How does a binder grip a surface where carboxylates sit right beside greasy side chains? This site, on an acyl-CoA-binding protein-like target from Eleutherodactylus coqui, mixes aspartates and glutamates with valines, leucines and a few basic residues across helices and loops. Covering hydrocarbon is generally favorable, but taking water away from a charge is costly unless new polar partners replace it.

The target sequence, possibly one domain of the protein, is: MAEAAFQRAKELVRQLRCKPSDVVEVEFNALVKQAHLGNVNTKRPPLRELLARLEWDAWKRLEGTSQSDAMIRCINMAEELRLKDCKP

The starting binder is a nanobody of 126 residues: EVQLLESGGGLVQAGDSLRLSCAASGRSISPYLMGWFRQAPGKEREFVAAILSDGITTYYADSVKGRFTISRDNAKNTVYLQMNSLKPEDTAIYYCAAIRLPRGGYYDPIAAVRYWGQGTQVTVSS

Predicted structure:
Amino acid sequence: MAEAAFQRAKELVRQLRCKPSDVVEVEFNALVKQAHLGNVNTKRPPLRELLARLEWDAWKRLEGTSQSDAMIRCINMAEELRLKDCKP
Amino acid sequence: EVQLLESGGGLVQAGDSLRLSCAASGRSISPYLMGWFRQAPGKEREFVAAILSDGITTYYADSVKGRFTISRDNAKNTVYLQMNSLKPEDTAIYYCAAIRLPRGGYYDPIAAVRYWGQGTQVTVSS
Repeated sequence: MAEAAFQRAKELVRQLRCKPSDVVEVEFNALVKQAHLGNVNTKRPPLRELLARLEWDAWKRLEGTSQSDAMIRCINMAEELRLKDCKP
Repeated sequence: EVQLLESGGGLVQAGDSLRLSCAASGRSISPYLMGWFRQAPGKEREFVAAILSDGITTYYADSVKGRFTISRDNAKNTVYLQMNSLKPEDTAIYYCAAIRLPRGGYYDPIAAVRYWGQGTQVTVSS
């Protein structure tokens, strides 16, 4: 149930017509990692991989969020983004 | 289209400060990750600093940490780089950049730049 809705949420975000802001992209990707993997469990990427480091840092900030909570937040965020897609 | 125009460069002495500005036109920079890069003669372009659209989350190259501060004013469509305690090693052309975060995949910040400015020269003499 939650897994299927979570997979649909990831697909909804991929299908957005207008690109979300950098903050939104980073937050959504971090929630996906928290939902899949739980707390951050890898080394912080080097600065040469700046975009990976940005996503890792956002994932680190989610430390302590349960995997089920992260899934729910992804589902809610994806629906909100779908409704606002390309709107002023 | 976003057009980026840097200003504020010049010739200064070691220990001086400069403030670079990057004025954007065409579209708002508010959703974009903004950055500064630099290129010294005979070297590859390198990352200096970046700031997320929140205006708060920042990243710096180790060589400039504690001396440079990136900021942005989304209402003025402008990004700044405050450069303190300048060293001869900071001599370079400084480029403003608007960075597009890819949806997944590999992350090279130079490859992810969607718009480059024309650059402004900073020269620090000893």

All structures and changes in binding described here are computed predictions rather than experimental observations. Residues are numbered sequentially along each chain, without an antibody numbering scheme. Each variant is made from, and compared with, the best design so far, called the incumbent.

Does Y106F make the binder stick better to the target? No, predicted binding stays roughly where it was. The binder's Tyr106, in CDR3, has no consistent contact with the target, and phenylalanine only grazes target Ala52, so the deleted hydroxyl appears to contribute little. Binder Leu33 also loses its contact with target Leu54. The starting design remains the incumbent.

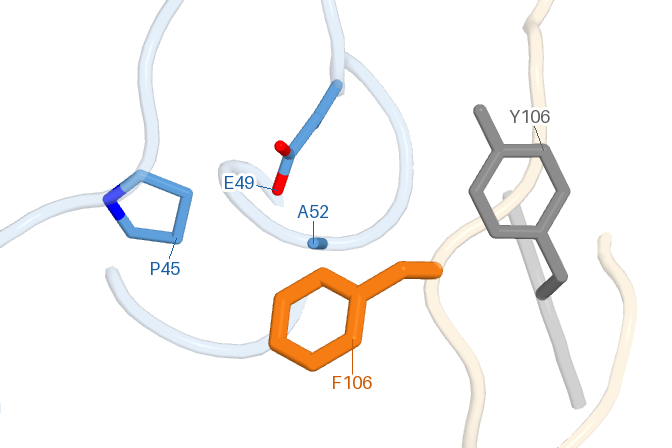
Y106F is shown near target Pro45, Glu49 and Ala52, with the old side chain gray, the new one orange and the target's residues blue. Throughout, dashed lines are the polar contacts of just the one model drawn; some don't hold up in repeat predictions, and the text doesn't count them.

Do L33V and D54N together impair binding? Yes, binding is predicted to suffer. In the incumbent, CDR1 Leu33 makes a backbone hydrogen bond to target Asp22 and rests against target Asp22 and Leu54, while CDR2 Asp54 lies against target Val23. The variant cannot be placed reliably on the target. A shorter, branched valine may fill the leucine's space poorly, but either mutation could be responsible.

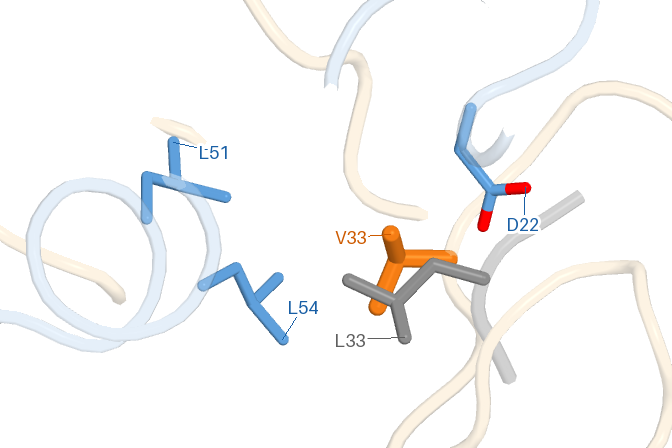
L33V is shown with target Asp22, Leu51 and Leu54.

Is S53R with I99L expected to increase affinity? No, a large decrease is expected. The binder's Ser53, in CDR2, hydrogen-bonds to target Asp22 through backbone and side chain, whereas its Ile99, in CDR3, just brushes target Leu51. No convincing bound arrangement emerges for the variant. Arginine might seem a natural partner for aspartate, yet it may be too large to replace a closely fitted hydroxyl. I99L could share the blame.

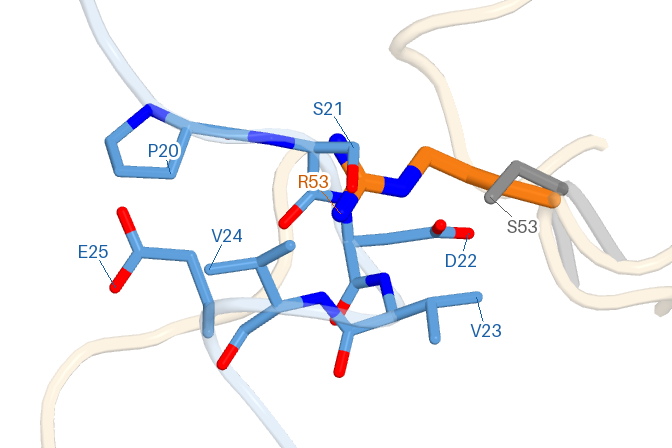
S53R is shown with target Ser21, Asp22 and Val23, the variant laid onto the earlier design's pose.

Is it worth making L33E and L101V? Probably not, since binding is predicted to fall sharply. The binder's Leu101, in CDR3, makes a backbone hydrogen bond to target Lys19 and sits against target Asp22 and Leu51, so both replaced leucines border the same aspartate. The variant's position on the target is uncertain. Glutamate could repel that carboxylate, and valine could leave a gap, but the pair does not separate these effects.

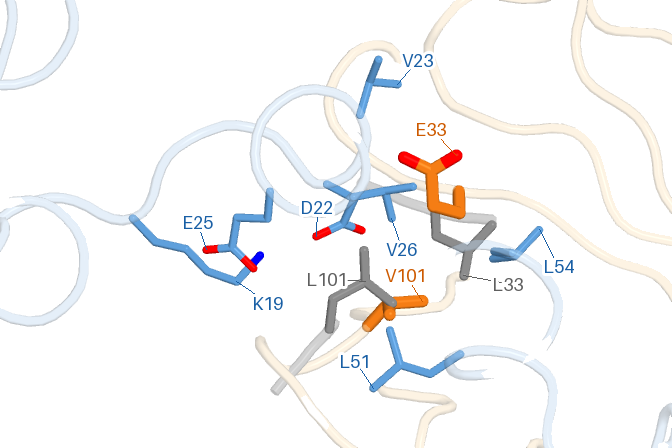
L101V and L33E are shown with target Lys19, Asp22, Leu51 and Leu54.

Does L33Y alone give the binder a better hold? No, it makes predicted binding much worse. Leucine's contacts with target Asp22 and Leu54 give way to a complex that cannot be modelled with confidence. This time the loss belongs to binder position 33 alone, suggesting that the space suits leucine but cannot accommodate a long, rigid aromatic side chain.

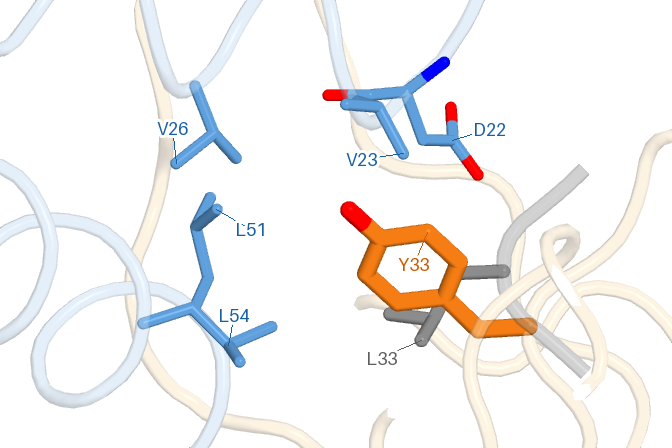
L33Y is shown with target Asp22, Val23, Val26 and Leu54.

Do Y107K and P109S impair binding? No, predicted binding is left about intact, and the incumbent stays. In the binder's CDR3, Tyr107 lies against target Leu51, Ala52 and Glu55 and hydrogen-bonds to that glutamate, while lysine finds no lasting partner. Ser109 keeps the proline's contact with target Leu50. Unless the mutations offset each other, the tyrosine's contacts seem to be worth little overall. Binder Leu33 again parts from target Leu54.

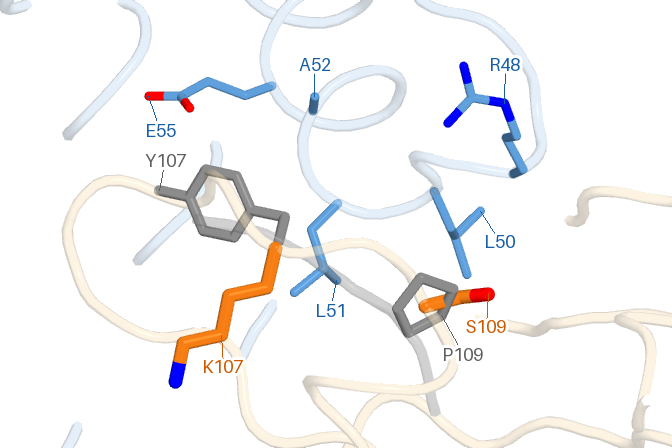
Y107K and P109S are shown with target Leu50, Leu51, Ala52 and Glu55.

Should S53D with L101I raise affinity? No, a decrease is expected. The mutations change the serine that bonds to target Asp22 and a leucine that flanks it, and the variant has no dependable pose. Aspartate facing aspartate is a plausible source of repulsion, although isoleucine, which branches closer to the backbone than leucine, may also fit less well.

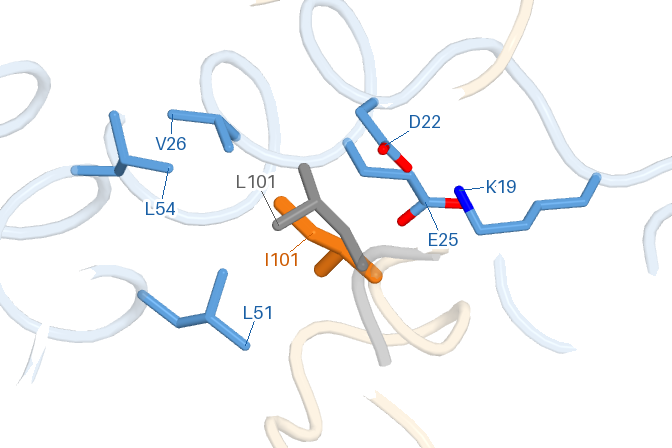
L101I is shown with target Lys19, Asp22, Leu51 and Leu54.

Would L33R with L101I be worthwhile? Probably not, as a steep drop in binding is predicted. Both original leucines touch target Asp22, and no trustworthy contacts can be assigned to their replacements. Every variant that replaces binder Leu33, whether with valine, glutamate, tyrosine or arginine, has lost ground. This points to a need for leucine's shape that an opposite charge cannot satisfy, though only tyrosine is tested alone.

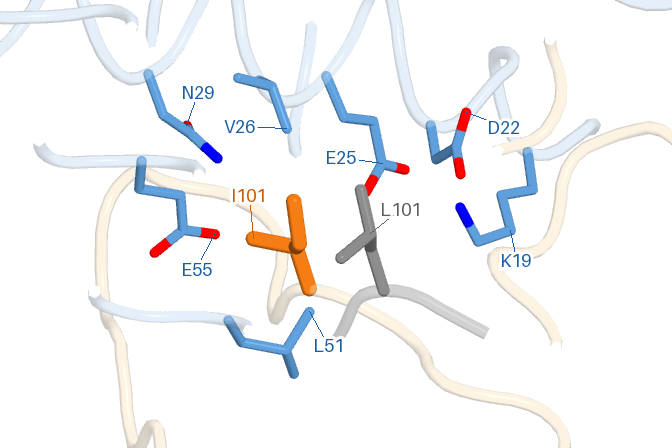
L101I is shown with target Asp22, Glu25, Val26 and Glu55.

Does I99V help the binder stick? No, it makes modelled binding worse. The binder's Ile99 has only a glancing contact with target Leu51, yet shortening it by one carbon leaves the binder without a well-defined placement. The contacts do not explain this. One possibility is that isoleucine supports the shape of CDR3.

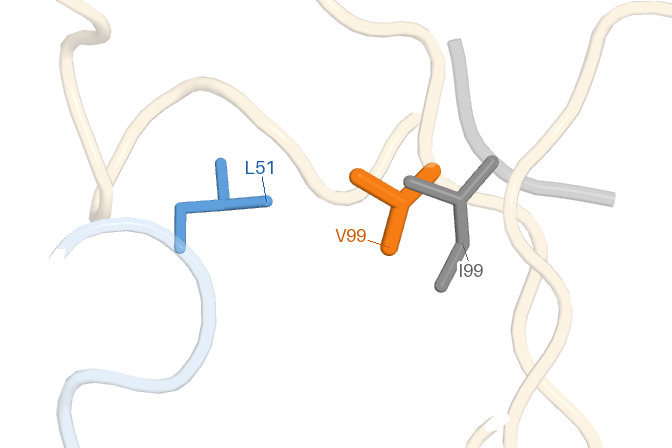
I99V is shown with target Leu51.

Does Y107S impair binding? No, it improves predicted binding, and this variant becomes the incumbent. Serine gives up the tyrosine's packing and its hydrogen bond to target Glu55, and only skims target Glu49 and Leu51. The contact between binder Leu33 and target Leu54 also disappears. These losses do not account for a gain. Since the variant with lysine here brings no benefit, a small side chain may let the loop settle more comfortably.

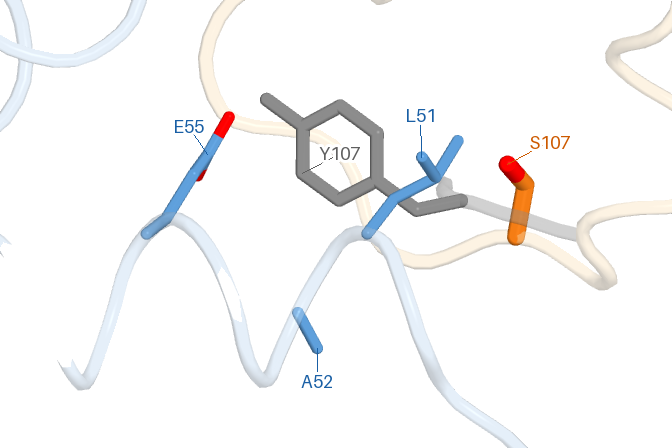
Y107S is shown with target Leu51, Ala52 and Glu55.

Is P109Y expected to increase affinity? No, a decrease is expected. The binder's Pro109 rests on target Leu50, whereas tyrosine meets target Leu51 instead. Meanwhile binder Tyr59, in CDR2, gains contact with target Asp57 and loses target Leu47. The earlier serine at position 109 keeps the Leu50 contact in a neutral variant, so the likely trouble is a bulky ring shifting how the binder sits.

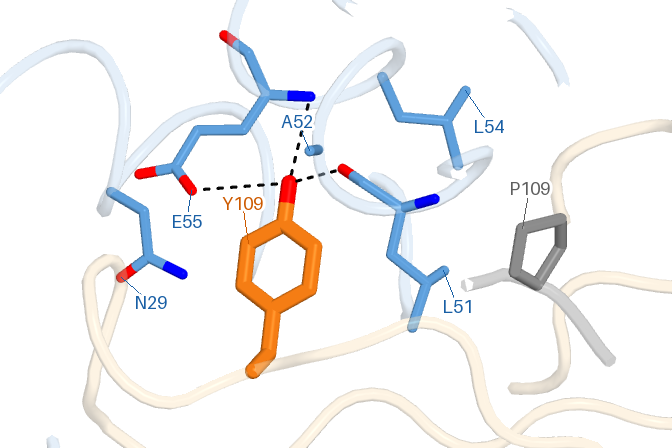
P109Y is shown with target Leu51, Ala52, Leu54 and Glu55, the old binder laid onto the new pose.

Are S53Y and Y106P worth adopting? Probably not, because binding is predicted to fall. The binder's Ser53 bonds to target Asp22, while its Tyr106 now lightly touches target Glu49 and Ala52. The variant settles into no reliable complex. Losing the small hydrogen-bonding side chain would fit the other results at position 53, but proline could also distort the CDR3 backbone.

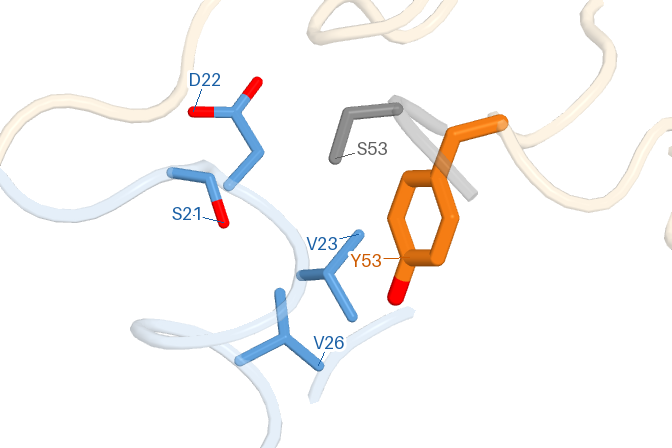
S53Y is shown with target Ser21, Asp22, Val23 and Val26.

Do L101R and S107I make the binder hold more tightly? No, computed binding stays about level, and neither is kept. The binder's Arg101 retains the backbone hydrogen bond to target Lys19 and trades leucine's contacts with target Asp22 and Leu51 for packing and a salt bridge with target Glu55. Binder Ile107 grazes target Leu51, and binder Tyr59 gains contact with target Asp57. The salt bridge may merely repay the lost packing and the cost of stripping water from the charges.

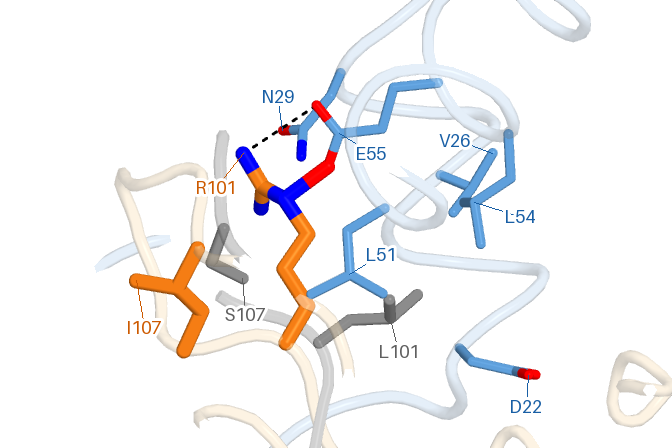
L101R and S107I are shown with target Asp22, Leu51 and Glu55.

Do P31S and R100G weaken binding? No, it is predicted to be essentially unchanged, so the incumbent stands. In CDR1, Ser31 keeps the proline's contact with target Ser21 and its backbone-to-backbone hydrogen bond with target Asp22, an interaction that needs no particular side chain. In CDR3, Arg100 lies against target Lys19, close to its like charge, whereas glycine only brushes target Leu51. Lost packing and relieved repulsion may roughly cancel.

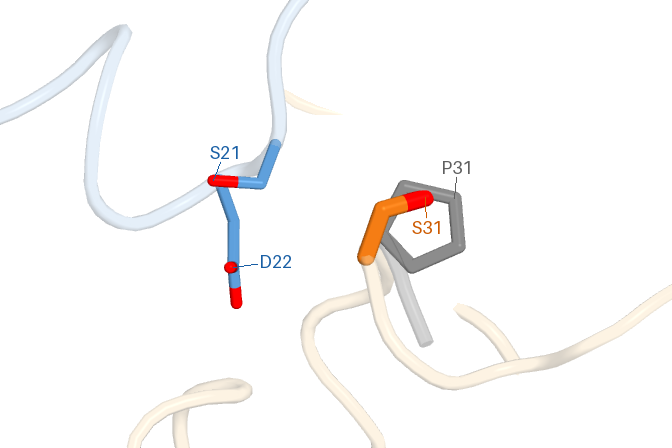
P31S is shown with target Ser21 and Asp22.

Is P31N with L101Y expected to raise affinity? Yes, an increase is expected, and both join Y107S in the incumbent. The binder's Asn31 preserves the proline's contacts. Its Tyr101 keeps the backbone bond to target Lys19 and the packing on target Asp22 and Leu51, then extends to target Glu25, Val26 and Glu55, hydrogen-bonding to the last. Binder Arg103 also gains packing against target Glu25. A ring tipped with a hydroxyl suits this mixture of hydrocarbon and carboxylate, which offers a plausible explanation, although neither mutation is tested alone.

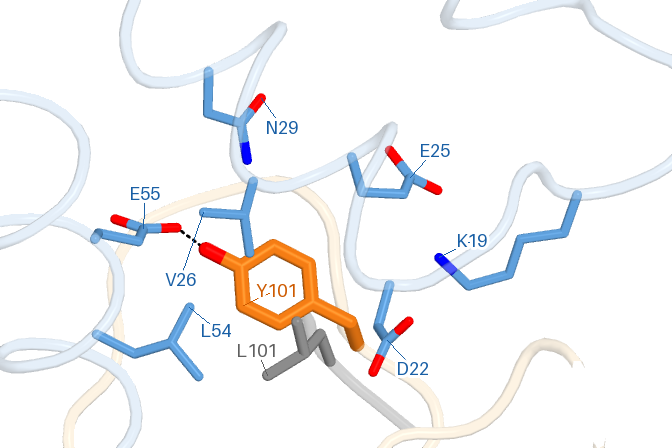
L101Y is shown with target Lys19, Asp22, Glu25, Val26 and Glu55.

Is L52E worth making? Probably not, since a large loss of binding is predicted. The binder's Leu52, in CDR2, nestles against target Asp22, Val23 and Leu54, and with glutamate there the bound geometry becomes uncertain. The mutation probably both removes hydrophobic packing and pushes a negative charge toward the target's aspartate.

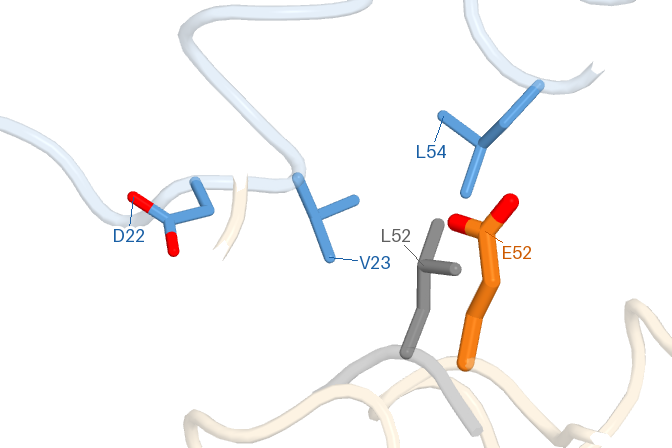
L52E is shown with target Asp22, Val23 and Leu54.

Do R103E and Y106T make the binder stick better? Yes, predicted binding improves greatly, and both are kept. In CDR3, Arg103 hydrogen-bonds to the backbone of target Val13 and Arg14 and forms a salt bridge with target Glu25, but it also sits near the positive target Lys19. Glu103 gives all this up and merely skims target Leu51, while Thr106 touches that leucine more lightly than tyrosine does. Binder Ser107 gains a backbone-to-backbone hydrogen bond with target Leu51. Relief of repulsion and a reseated loop may outweigh the lost contacts, but the credit cannot be divided between the mutations.

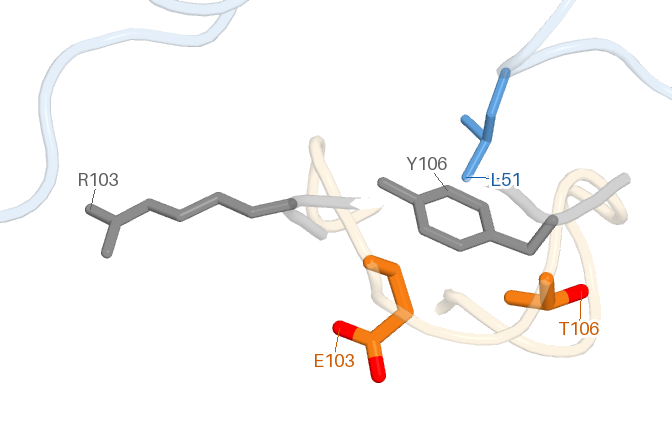
R103E and Y106T are shown with target Leu51, the old binder laid onto the new pose.

This variant is the best design overall, carrying P31N, L101Y, R103E, Y106T and Y107S. It is predicted to bind far better than the starting nanobody, and its interface is modelled with confidence.

Its sequence is: EVQLLESGGGLVQAGDSLRLSCAASGRSISNYLMGWFRQAPGKEREFVAAILSDGITTYYADSVKGRFTISRDNAKNTVYLQMNSLKPEDTAIYYCAAIRYPEGGTSDPIAAVRYWGQGTQVTVSS

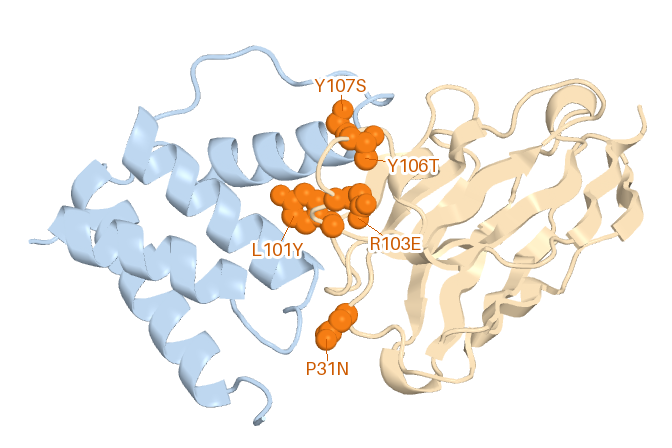
The whole final complex is shown with the target pale blue, the binder pale orange and the side chains that differ from the start as orange spheres.

The predictions favor a binder that surrounds target Asp22 with closely fitting, uncharged groups. Binder Leu33 and Leu52 supply aliphatic packing, Ser53 supplies a small hydroxyl, and the backbone at positions 31, 33 and 53 supplies hydrogen bonds. Position 31 keeps its bond as proline, serine or asparagine. Elsewhere, binder Pro109 and framework Phe47 cover target Leu50, and binder Tyr59 lies along target Leu50, Arg53 and Leu54 while bonding to target Asp57, although Phe47 and Tyr59 are never varied.

In CDR3, the predictions favor keeping Ile99 and placing a small serine at 107, whose backbone ends up bonded to that of target Leu50 and Leu51. They also favor the combinations that bring in Glu103, Thr106 and Tyr101. In the final complex, that tyrosine meets target Glu25, Val26, Leu51 and Leu54 and hydrogen-bonds to target Asn29 and Glu55.

They disfavor variants that put charge or extra bulk at binder positions 33 and 53, a carboxylate at 52, or a large ring at 109. Salt bridges are a poor guide here, since one appears without predicted benefit and another vanishes during a large predicted gain. What this target seems to want is snug packing and well-placed neutral hydrogen-bonding groups around its carboxylates.